What a methyltransferase surface asks of a small helical binder

The target is a methyltransferase domain from Actinomycetes, and the binder is a designed miniprotein of 68 residues. Structures and outcomes here are both computed: a score taken from a predicted structure, not a laboratory measurement, settles every answer, so whether any design really binds is unknown.

Target sequence: MSDPYERSAEYLDILIAESWEPLAPALADALSNVRARTGAVVDLGAGSGRGVRVICDALPQTPVLAVEPSAAMRAVLLARVHEADELRERVTVVPGDCAGVDWPDGVRAVVALNMIGHLPPGQRRALWGRAARQLAPGGALVFNLAPPFTPVEVERVRTARVVVGELEYEGWASARPTGADEITWRMDYGVLRQGRPLAGASVEYRWWVTTEGALAAEVAEAGLVLRRTGDSGLGLCVLERVSDPASQVG

Starting binder sequence: MLFFFPFALYLILAKENKDEFEKLKKLLDELQEELKKAGSDEKKKIYKEYDKKFNEVFLKMAKKNKKN

Folding the sequences together gives this model.
Amino acid sequence: MSDPYERSAEYLDILIAESWEPLAPALADALSNVRARTGAVVDLGAGSGRGVRVICDALPQTPVLAVEPSAAMRAVLLARVHEADELRERVTVVPGDCAGVDWPDGVRAVVALNMIGHLPPGQRRALWGRAARQLAPGGALVFNLAPPFTPVEVERVRTARVVVGELEYEGWASARPTGADEITWRMDYGVLRQGRPLAGASVEYRWWVTTEGALAAEVAEAGLVLRRTGDSGLGLCVLERVSDPASQVG
Amino acid sequence: MLFFFPFALYLILAKENKDEFEKLKKLLDELQEELKKAGSDEKKKIYKEYDKKFNEVFLKMAKKNKKN
Repeated sequence: MSDPYERSAEYLDILIAESWEPLAPALADALSNVRARTGAVVDLGAGSGRGVRVICDALPQTPVLAVEPSAAMRAVLLARVHEADELRERVTVVPGDCAGVDWPDGVRAVVALNMIGHLPPGQRRALWGRAARQLAPGGALVFNLAPPFTPVEVERVRTARVVVGELEYEGWASARPTGADEITWRMDYGVLRQGRPLAGASVEYRWWVTTEGALAAEVAEAGLVLRRTGDSGLGLCVLERVSDPASQVG
Repeated sequence: MLFFFPFALYLILAKENKDEFEKLKKLLDELQEELKKAGSDEKKKIYKEYDKKFNEVFLKMAKKNKKN
């Protein structure tokens, strides 16, 4: 079975590192504001574990279930978790994707960063339904949403460039519309020495674009309310269950 | 889940294109103000107008990074 991340895992953590500079403090702040005080945190699409570190620092003593379908990415994730005593004690790494992995009961928070566009609309709705049923009282799902919000063509652009030792690692991205609410991203990875190509990989994946308005309606069908949090440009969003404002049984 | 790169691209572009990023933030704030004033029948049109503007800013950031 082909794992597109198998060939990508060599490059991903170093190429996304810069993006976590603004994202990490915003995620930490969003998590500190979650009203639920007990329960595990589920990190859907944990990747190389940069989010796991933020969760653990923001929510002391909280167990974390880190879900990552790619074995190659889990190797990076496990190395990061194993190297730090406080992560080793709290983080459980499991294979699987958001559709197939059961969550523990009474989840304090779900972190679904950088991943909702991977979900076709049916799977996205299933995620919202899961959250509505399994979040603890006062729990929240934290995710992000960024442009493009509707299908557009993105001409090839270099996204990151990192030097390690004598080698330069670079990433390139392009996209094309492939459906009414769908684009297909192409990522090209390259390794160079003194400008000469040595290795590389290319992957494509489907991405379901959506807008905040469409999502607000979509999550409302599951009994959740969407709000933005933090710096509006970061696209960080929080879902919480709609509370009954006043109901007493005498 | 699997690929962080599209969102990482956006944040990297935002860091390298601060003027465009500030414009996008202003558009998001304007959207929220327009939605507060709008009746339910108007909200779909408002989102559609702003979604186009958001995409235009994003594409401008991507074009500027082609030079490097």

The starting design is a short N-terminal loop followed by three helices. In the model, the loop and the first helix settle among target residues Y5, I16 and N114. Binder P6 lies against the target's aromatic W185, Y205 and W207, while binder F7 sits among L23, N114, N144, A146 and L234. Farther along, binder K15 forms salt bridges with target E18 and E21, and binder K25 forms one with target D231. The third helix runs beside the target's 147–155 loop. Each design below changes two residues of the running best, and the changes carry forward only if the prediction improves.

Take F3L/L28V first. Binder F3, in the loop, lies against target Y5 and H118, and its backbone hydrogen-bonds to H118. Binder L28, in helix 2, touches target R228 and S232. Evaluate the effect on the binder's predicted affinity for the target.

Prediction: no discernible effect on affinity, so the running best stays as it was. L3 keeps its old contacts and adds Y205, while V28 still meets R228 and S232. Both replacements are also greasy, which probably explains the tie.

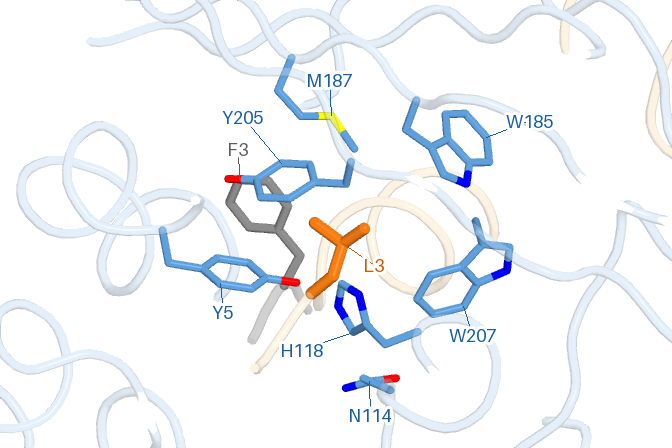
F3L near target residues Y5, H118 and Y205, with the old side chain gray, the new one orange and the target's residues blue. The close-ups each come from a single predicted structure, whose polar contacts are dashed; the text counts only contacts that most of the models share.

Next comes F5Y/F7V, in the first helix. Binder F5 touches target T159 and M187; F7 fills the pocket described above. If we make both changes, do we lose predicted affinity?

Prediction: no, affinity is kept, and the running best is unchanged. Y5 gains a hydrogen bond to T159 and reaches L12 and I16. The smaller V7 keeps only N114 and A146. Perhaps the gain and the loss offset each other.

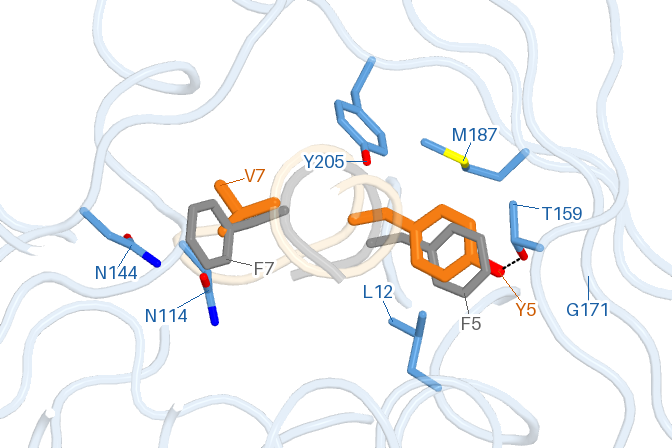
F5Y and F7V near target residues L12, T159, M187, N114 and N144.

Now F4G/K66R. Binder F4, in the loop, packs against target I16, G47 and N114. Binder K66, near the end of helix 3, forms a salt bridge with target E155. Does this pair make the design a weaker predicted binder of the target?

Prediction: no, a stronger one, and both changes carry forward. G4 has no side chain to pack, but its backbone now hydrogen-bonds with the backbone of N114. R66 keeps the salt bridge and also lies along R156 and V157. Glycine's small size may permit the closer backbone approach, though the pair leaves the credit unassigned.

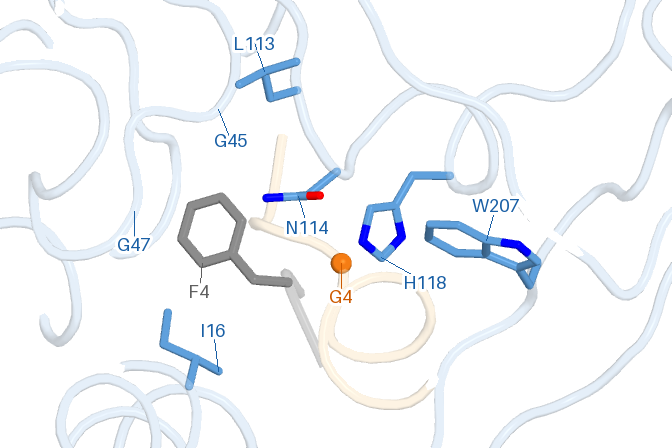
F4G near target residues I16, G47 and N114.

Consider M1S/Y47D. Binder M1, at the start of the loop, packs on target M115 and L119. Binder Y47, in helix 3, rests on target G213. Classify the effect on predicted interface affinity: enhancing, neutral or detrimental?

Prediction: enhancing, and both changes join the running best. S1 touches Y5 and hydrogen-bonds to E68. D47 hydrogen-bonds to T211 and to the backbone of G213 and A214. A likely reason is that small polar side chains suit these polar spots, but the two effects cannot be separated.

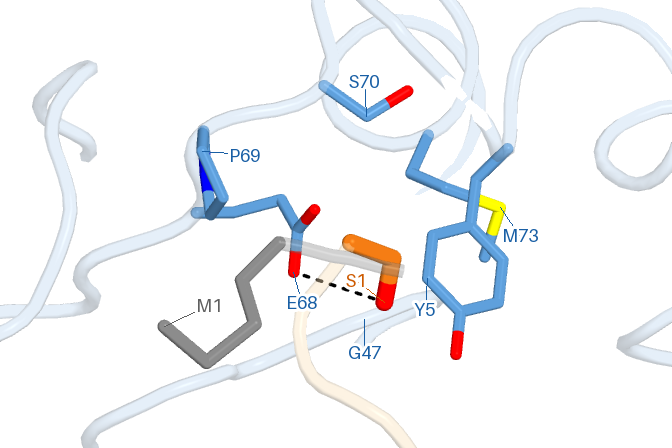
M1S near target residues Y5, E68 and P69, with the old binder laid onto the new pose.

The next design is L2D/L28M. Binder L2, in the loop, packs on target P69 and H118, with a backbone hydrogen bond to H118. Binder L28 now touches target F149 and S232. Would these changes disrupt predicted binding to the target?

Prediction: no, binding looks undisturbed, and the running best stays put. D2 gives up those contacts and only grazes N114, while M28 meets P147 and S232. Methionine is still greasy, which may help at 28; the contacts don't explain why losing L2 costs so little.

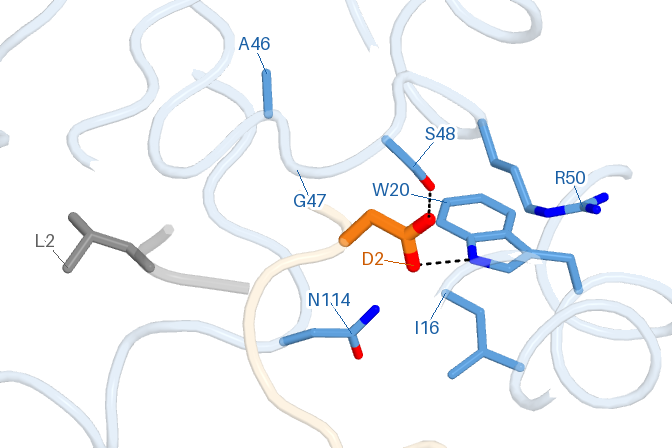
L2D near target residues I16, G47, S48 and N114, with the old binder laid onto the new pose.

Try L24E/L35D, both in helix 2. Binder L24 packs on target P147, and binder L35 on target E212 and G213. Evaluate the effect on the binder's predicted affinity.

Prediction: affinity decreases, and neither change is kept. D35 gains a salt bridge with R228, but E24 finds no steady partner. The binder also shifts, and G4 loses its backbone hydrogen bond with N114. Putting a charge where leucine met proline is a plausible cost, though the pair doesn't isolate it.

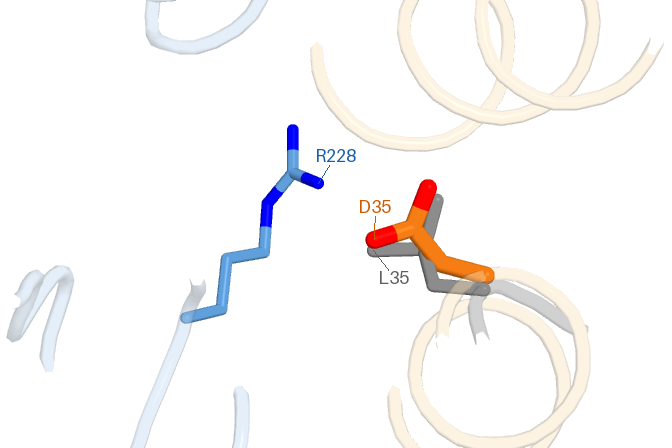
L35D near target residue R228, with the old binder laid onto the new pose.

Then L28A/R66K. Binder L28 touches target F149 and S232; binder R66 has its salt bridge with target E155 and lies along R156 and V157. If we make this pair of changes, do we lose predicted affinity?

Prediction: no, affinity is kept, with no new running best. A28 sits on R228 and S232, and K66 retains the salt bridge but not the other packing. Lysine's positive charge probably preserves what matters most at 66.

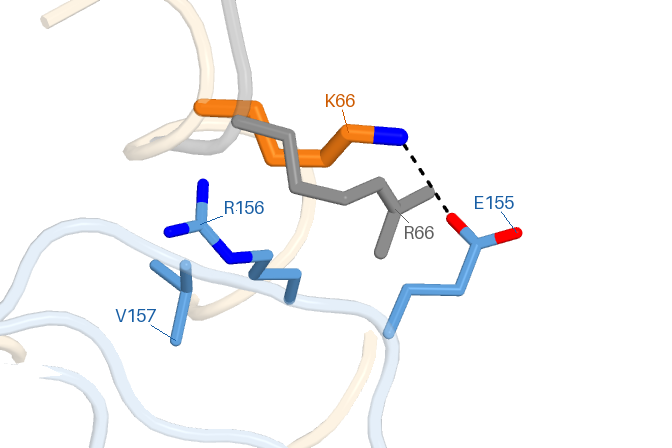
R66K near target residues E155, R156 and V157.

Here is Q32L/A62V. Binder Q32, in helix 2, packs on target R228. Binder A62, in helix 3, only just reaches target V154 and V157. Does this pair make the design a weaker predicted binder?

Prediction: no, a stronger one, and both changes carry forward. L32 lies against E212 as well as R228, and V62 now packs properly on both valines. Valine's extra bulk likely fills greasy space that alanine left open, though L32 may contribute too.

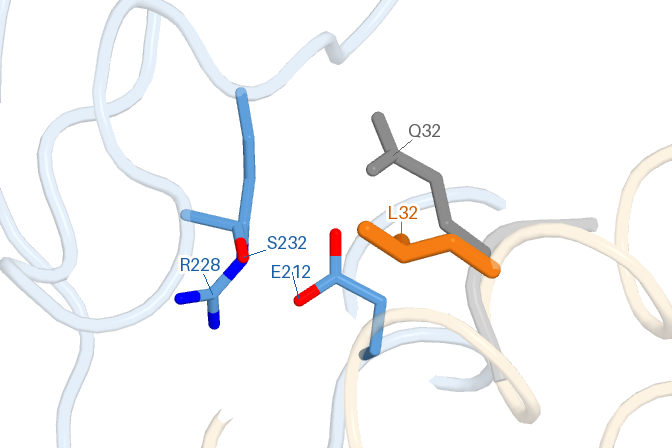
Q32L near target residues E212, R228 and S232.

Next, L2Q/K25R. Binder L2 now packs on target M115 and H118. Binder K25, in helix 2, packs on target D231 and G233 and forms a salt bridge with D231. Classify the effect on predicted interface affinity: enhancing, neutral or detrimental?

Prediction: detrimental, and by a large margin, so the running best stands. Q2 moves to Y5, G45 and E68. R25 keeps the positive charge but loses the salt bridge, touching little beyond S232. G4 also loses its backbone bond with N114. The lost salt bridge may be part of the cost, but the two changes remain entangled.

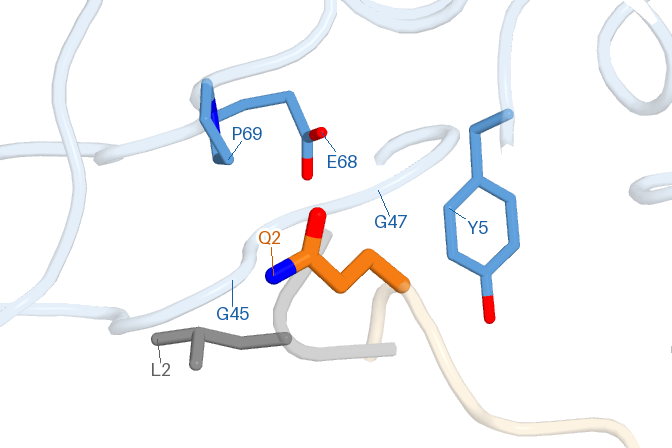
L2Q near target residues Y5, G45 and E68, with the old binder laid onto the new pose.

Consider L2S/N55D. Binder L2 again starts on target M115 and H118. Binder N55, in helix 3, hydrogen-bonds to target T150 and packs on V152. Would these changes disrupt predicted binding?

Prediction: yes, binding is disrupted, and neither change is kept. S2 makes only faint contact around G45–G47. D55, by contrast, hydrogen-bonds to T150 and to the backbone of F149 and T150. Since that looks like a local gain, the contacts don't clearly explain the fall.

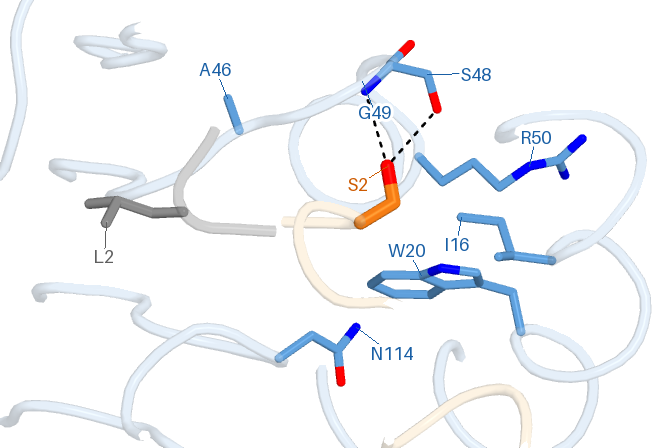
L2S near target residues I16, A46, S48 and N114, with the old binder laid onto the new pose.

Now L24F/K44A. Binder L24 packs on target P147; binder K44, in helix 3, has no steady target contact. Evaluate the effect on predicted affinity.

Prediction: no discernible effect, so the running best is unchanged. F24 keeps P147 and adds F149, while A44 still touches nothing steadily. Phenylalanine remains greasy, and a residue already off the interface probably has little to lose.

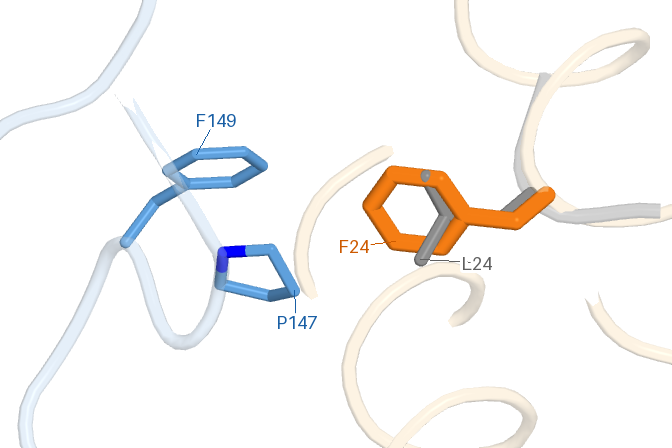
L24F near target residues P147 and F149.

Take D47E/F54L, both in helix 3. Binder D47 hydrogen-bonds to target T211 and to the backbone of G213 and A214. Binder F54 packs on target F149. If we make both changes, do we lose predicted affinity?

Prediction: yes, affinity falls, and the running best keeps D47 and F54. E47 has the same charge but only packs on G213, losing the hydrogen bonds. L54 still meets F149. The longer acid seems to fit less well, though F54L could also contribute.

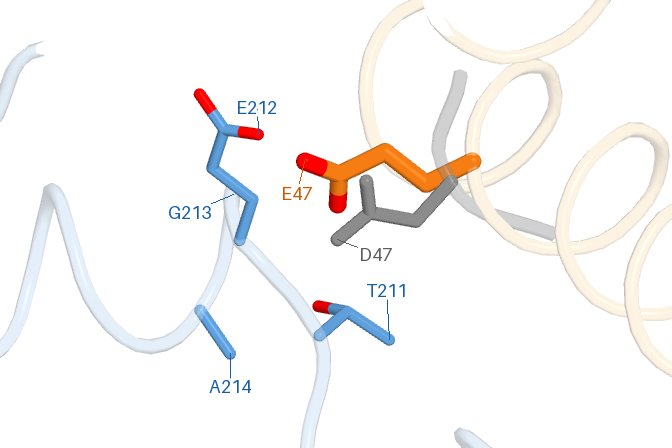
D47E near target residues T211, G213 and A214.

Try F3G/F5G. Binder F3 sits among target L12, I16, G47 and N114. Binder F5 packs on target L12, I16, T159 and M187, with a backbone hydrogen bond to Y205. Does removing both rings make the design a weaker predicted binder?

Prediction: no, binding is unchanged, and the running best stays. G3's backbone hydrogen-bonds to H118, but G5 barely meets M187 and Y205. So much packing disappears that the contacts don't explain the tie.

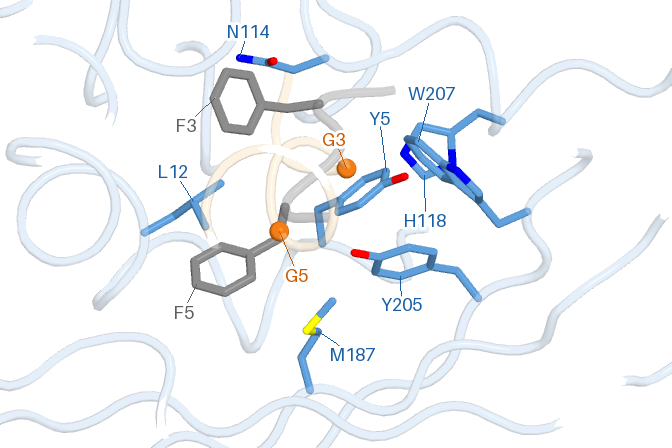
F3G and F5G near target residues L12, N114, H118, M187 and Y205.

The next pair is L2T/L28H. Binder L2 packs on target M115 and H118, and binder L28 on target R228 and S232. Classify the effect on predicted interface affinity: enhancing, neutral or detrimental?

Prediction: detrimental, and both changes are dropped. T2 hydrogen-bonds to H118, and H28 hydrogen-bonds to E212 and R228. Meanwhile, binder L11, L24 and L32 each lose a contact. New polar bonds evidently don't guarantee a better prediction, and the contacts don't settle which change does the harm.

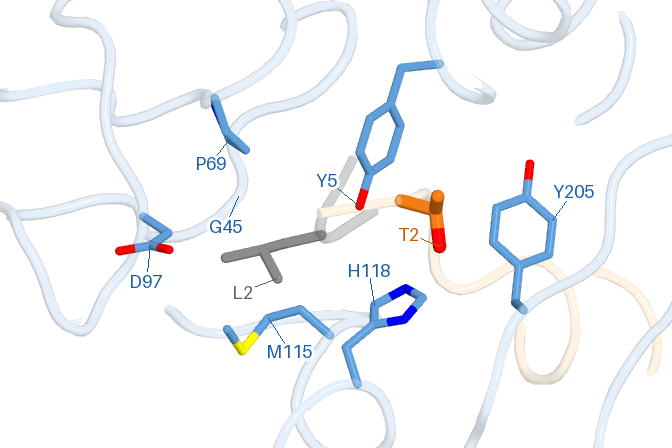
L2T near target residues Y5, M115 and H118.

Finally, L2D/L28M returns, this time on the improved running best. Binder L2 packs on target M115 and H118; binder L28 packs on target R228 and S232. Would the pair disrupt predicted binding here?

Prediction: no, binding looks undisturbed, and the running best stands. D2 hydrogen-bonds to S48 and to the backbone of S48 and R50, but lies near the binder's own D13, another negative charge. M28 keeps its contacts and adds F149. That crowding of like charges may offset the new bonds.

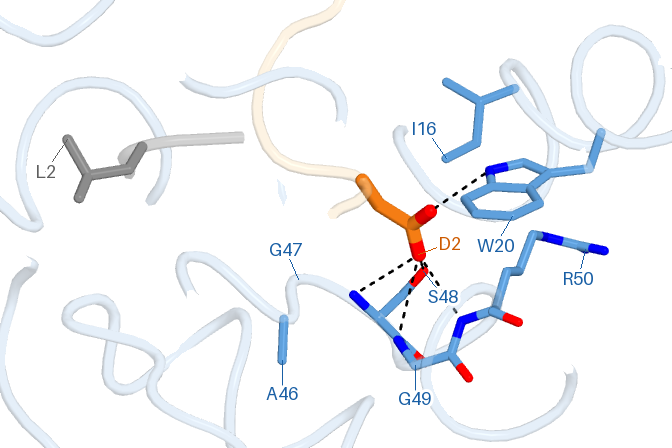
L2D near target residues I16, G47, S48 and R50, with the old binder laid onto the new pose.

The overall best is therefore the design that carries M1S, F4G, Q32L, Y47D, A62V and K66R. It is predicted to be far better than the start, with a confidently modelled interface.

Final binder sequence: SLFGFPFALYLILAKENKDEFEKLKKLLDELLEELKKAGSDEKKKIDKEYDKKFNEVFLKMVKKNRKN

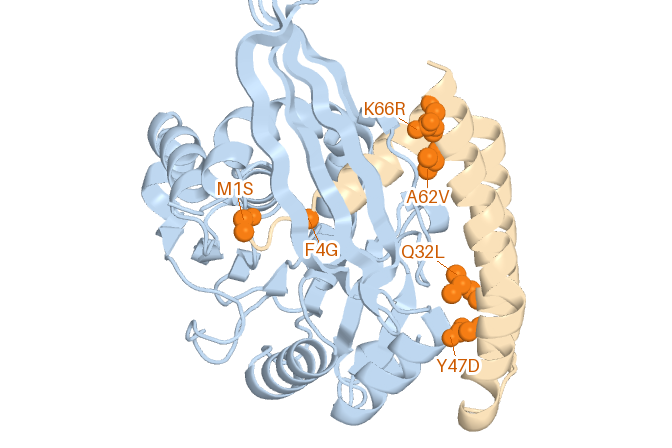
The whole final complex, with the target pale blue, the binder pale orange and the side chains that differ from the start as orange spheres.

What does this target want from a binder? In the final model, the N-terminal loop and first helix fill a largely greasy groove. P6 meets the target's W185, Y205 and W207, and F7 packs on N114, N144 and A146. The predictions favor glycine at 4, where the backbone pairs with N114, although it arrived with K66R. Positions 3 and 5 look forgiving: leucine or glycine at 3, and tyrosine or glycine at 5, all appeared in designs that held level.

Along helices 2 and 3, the predictions favor leucine at 32 and valine at 62, introduced together, and a short acid at 47 facing T211, G213 and A214. Position 24 accepts leucine or phenylalanine, whereas glutamate came with a loss. Position 66 wants a positive charge opposite E155, and either lysine or arginine serves. Keeping lysine at 25, opposite D231, looks prudent, since arginine there came with the largest drop.

Some cautions remain tentative because changes came in pairs. Glutamine, serine and threonine at 2 all appeared in weaker designs, yet aspartate there held level twice. Valine, methionine and alanine at 28 were tolerated, while histidine came with a loss. Above all, avoid judging a change by its new hydrogen bonds alone: several designs here gained them and were still predicted to bind less well.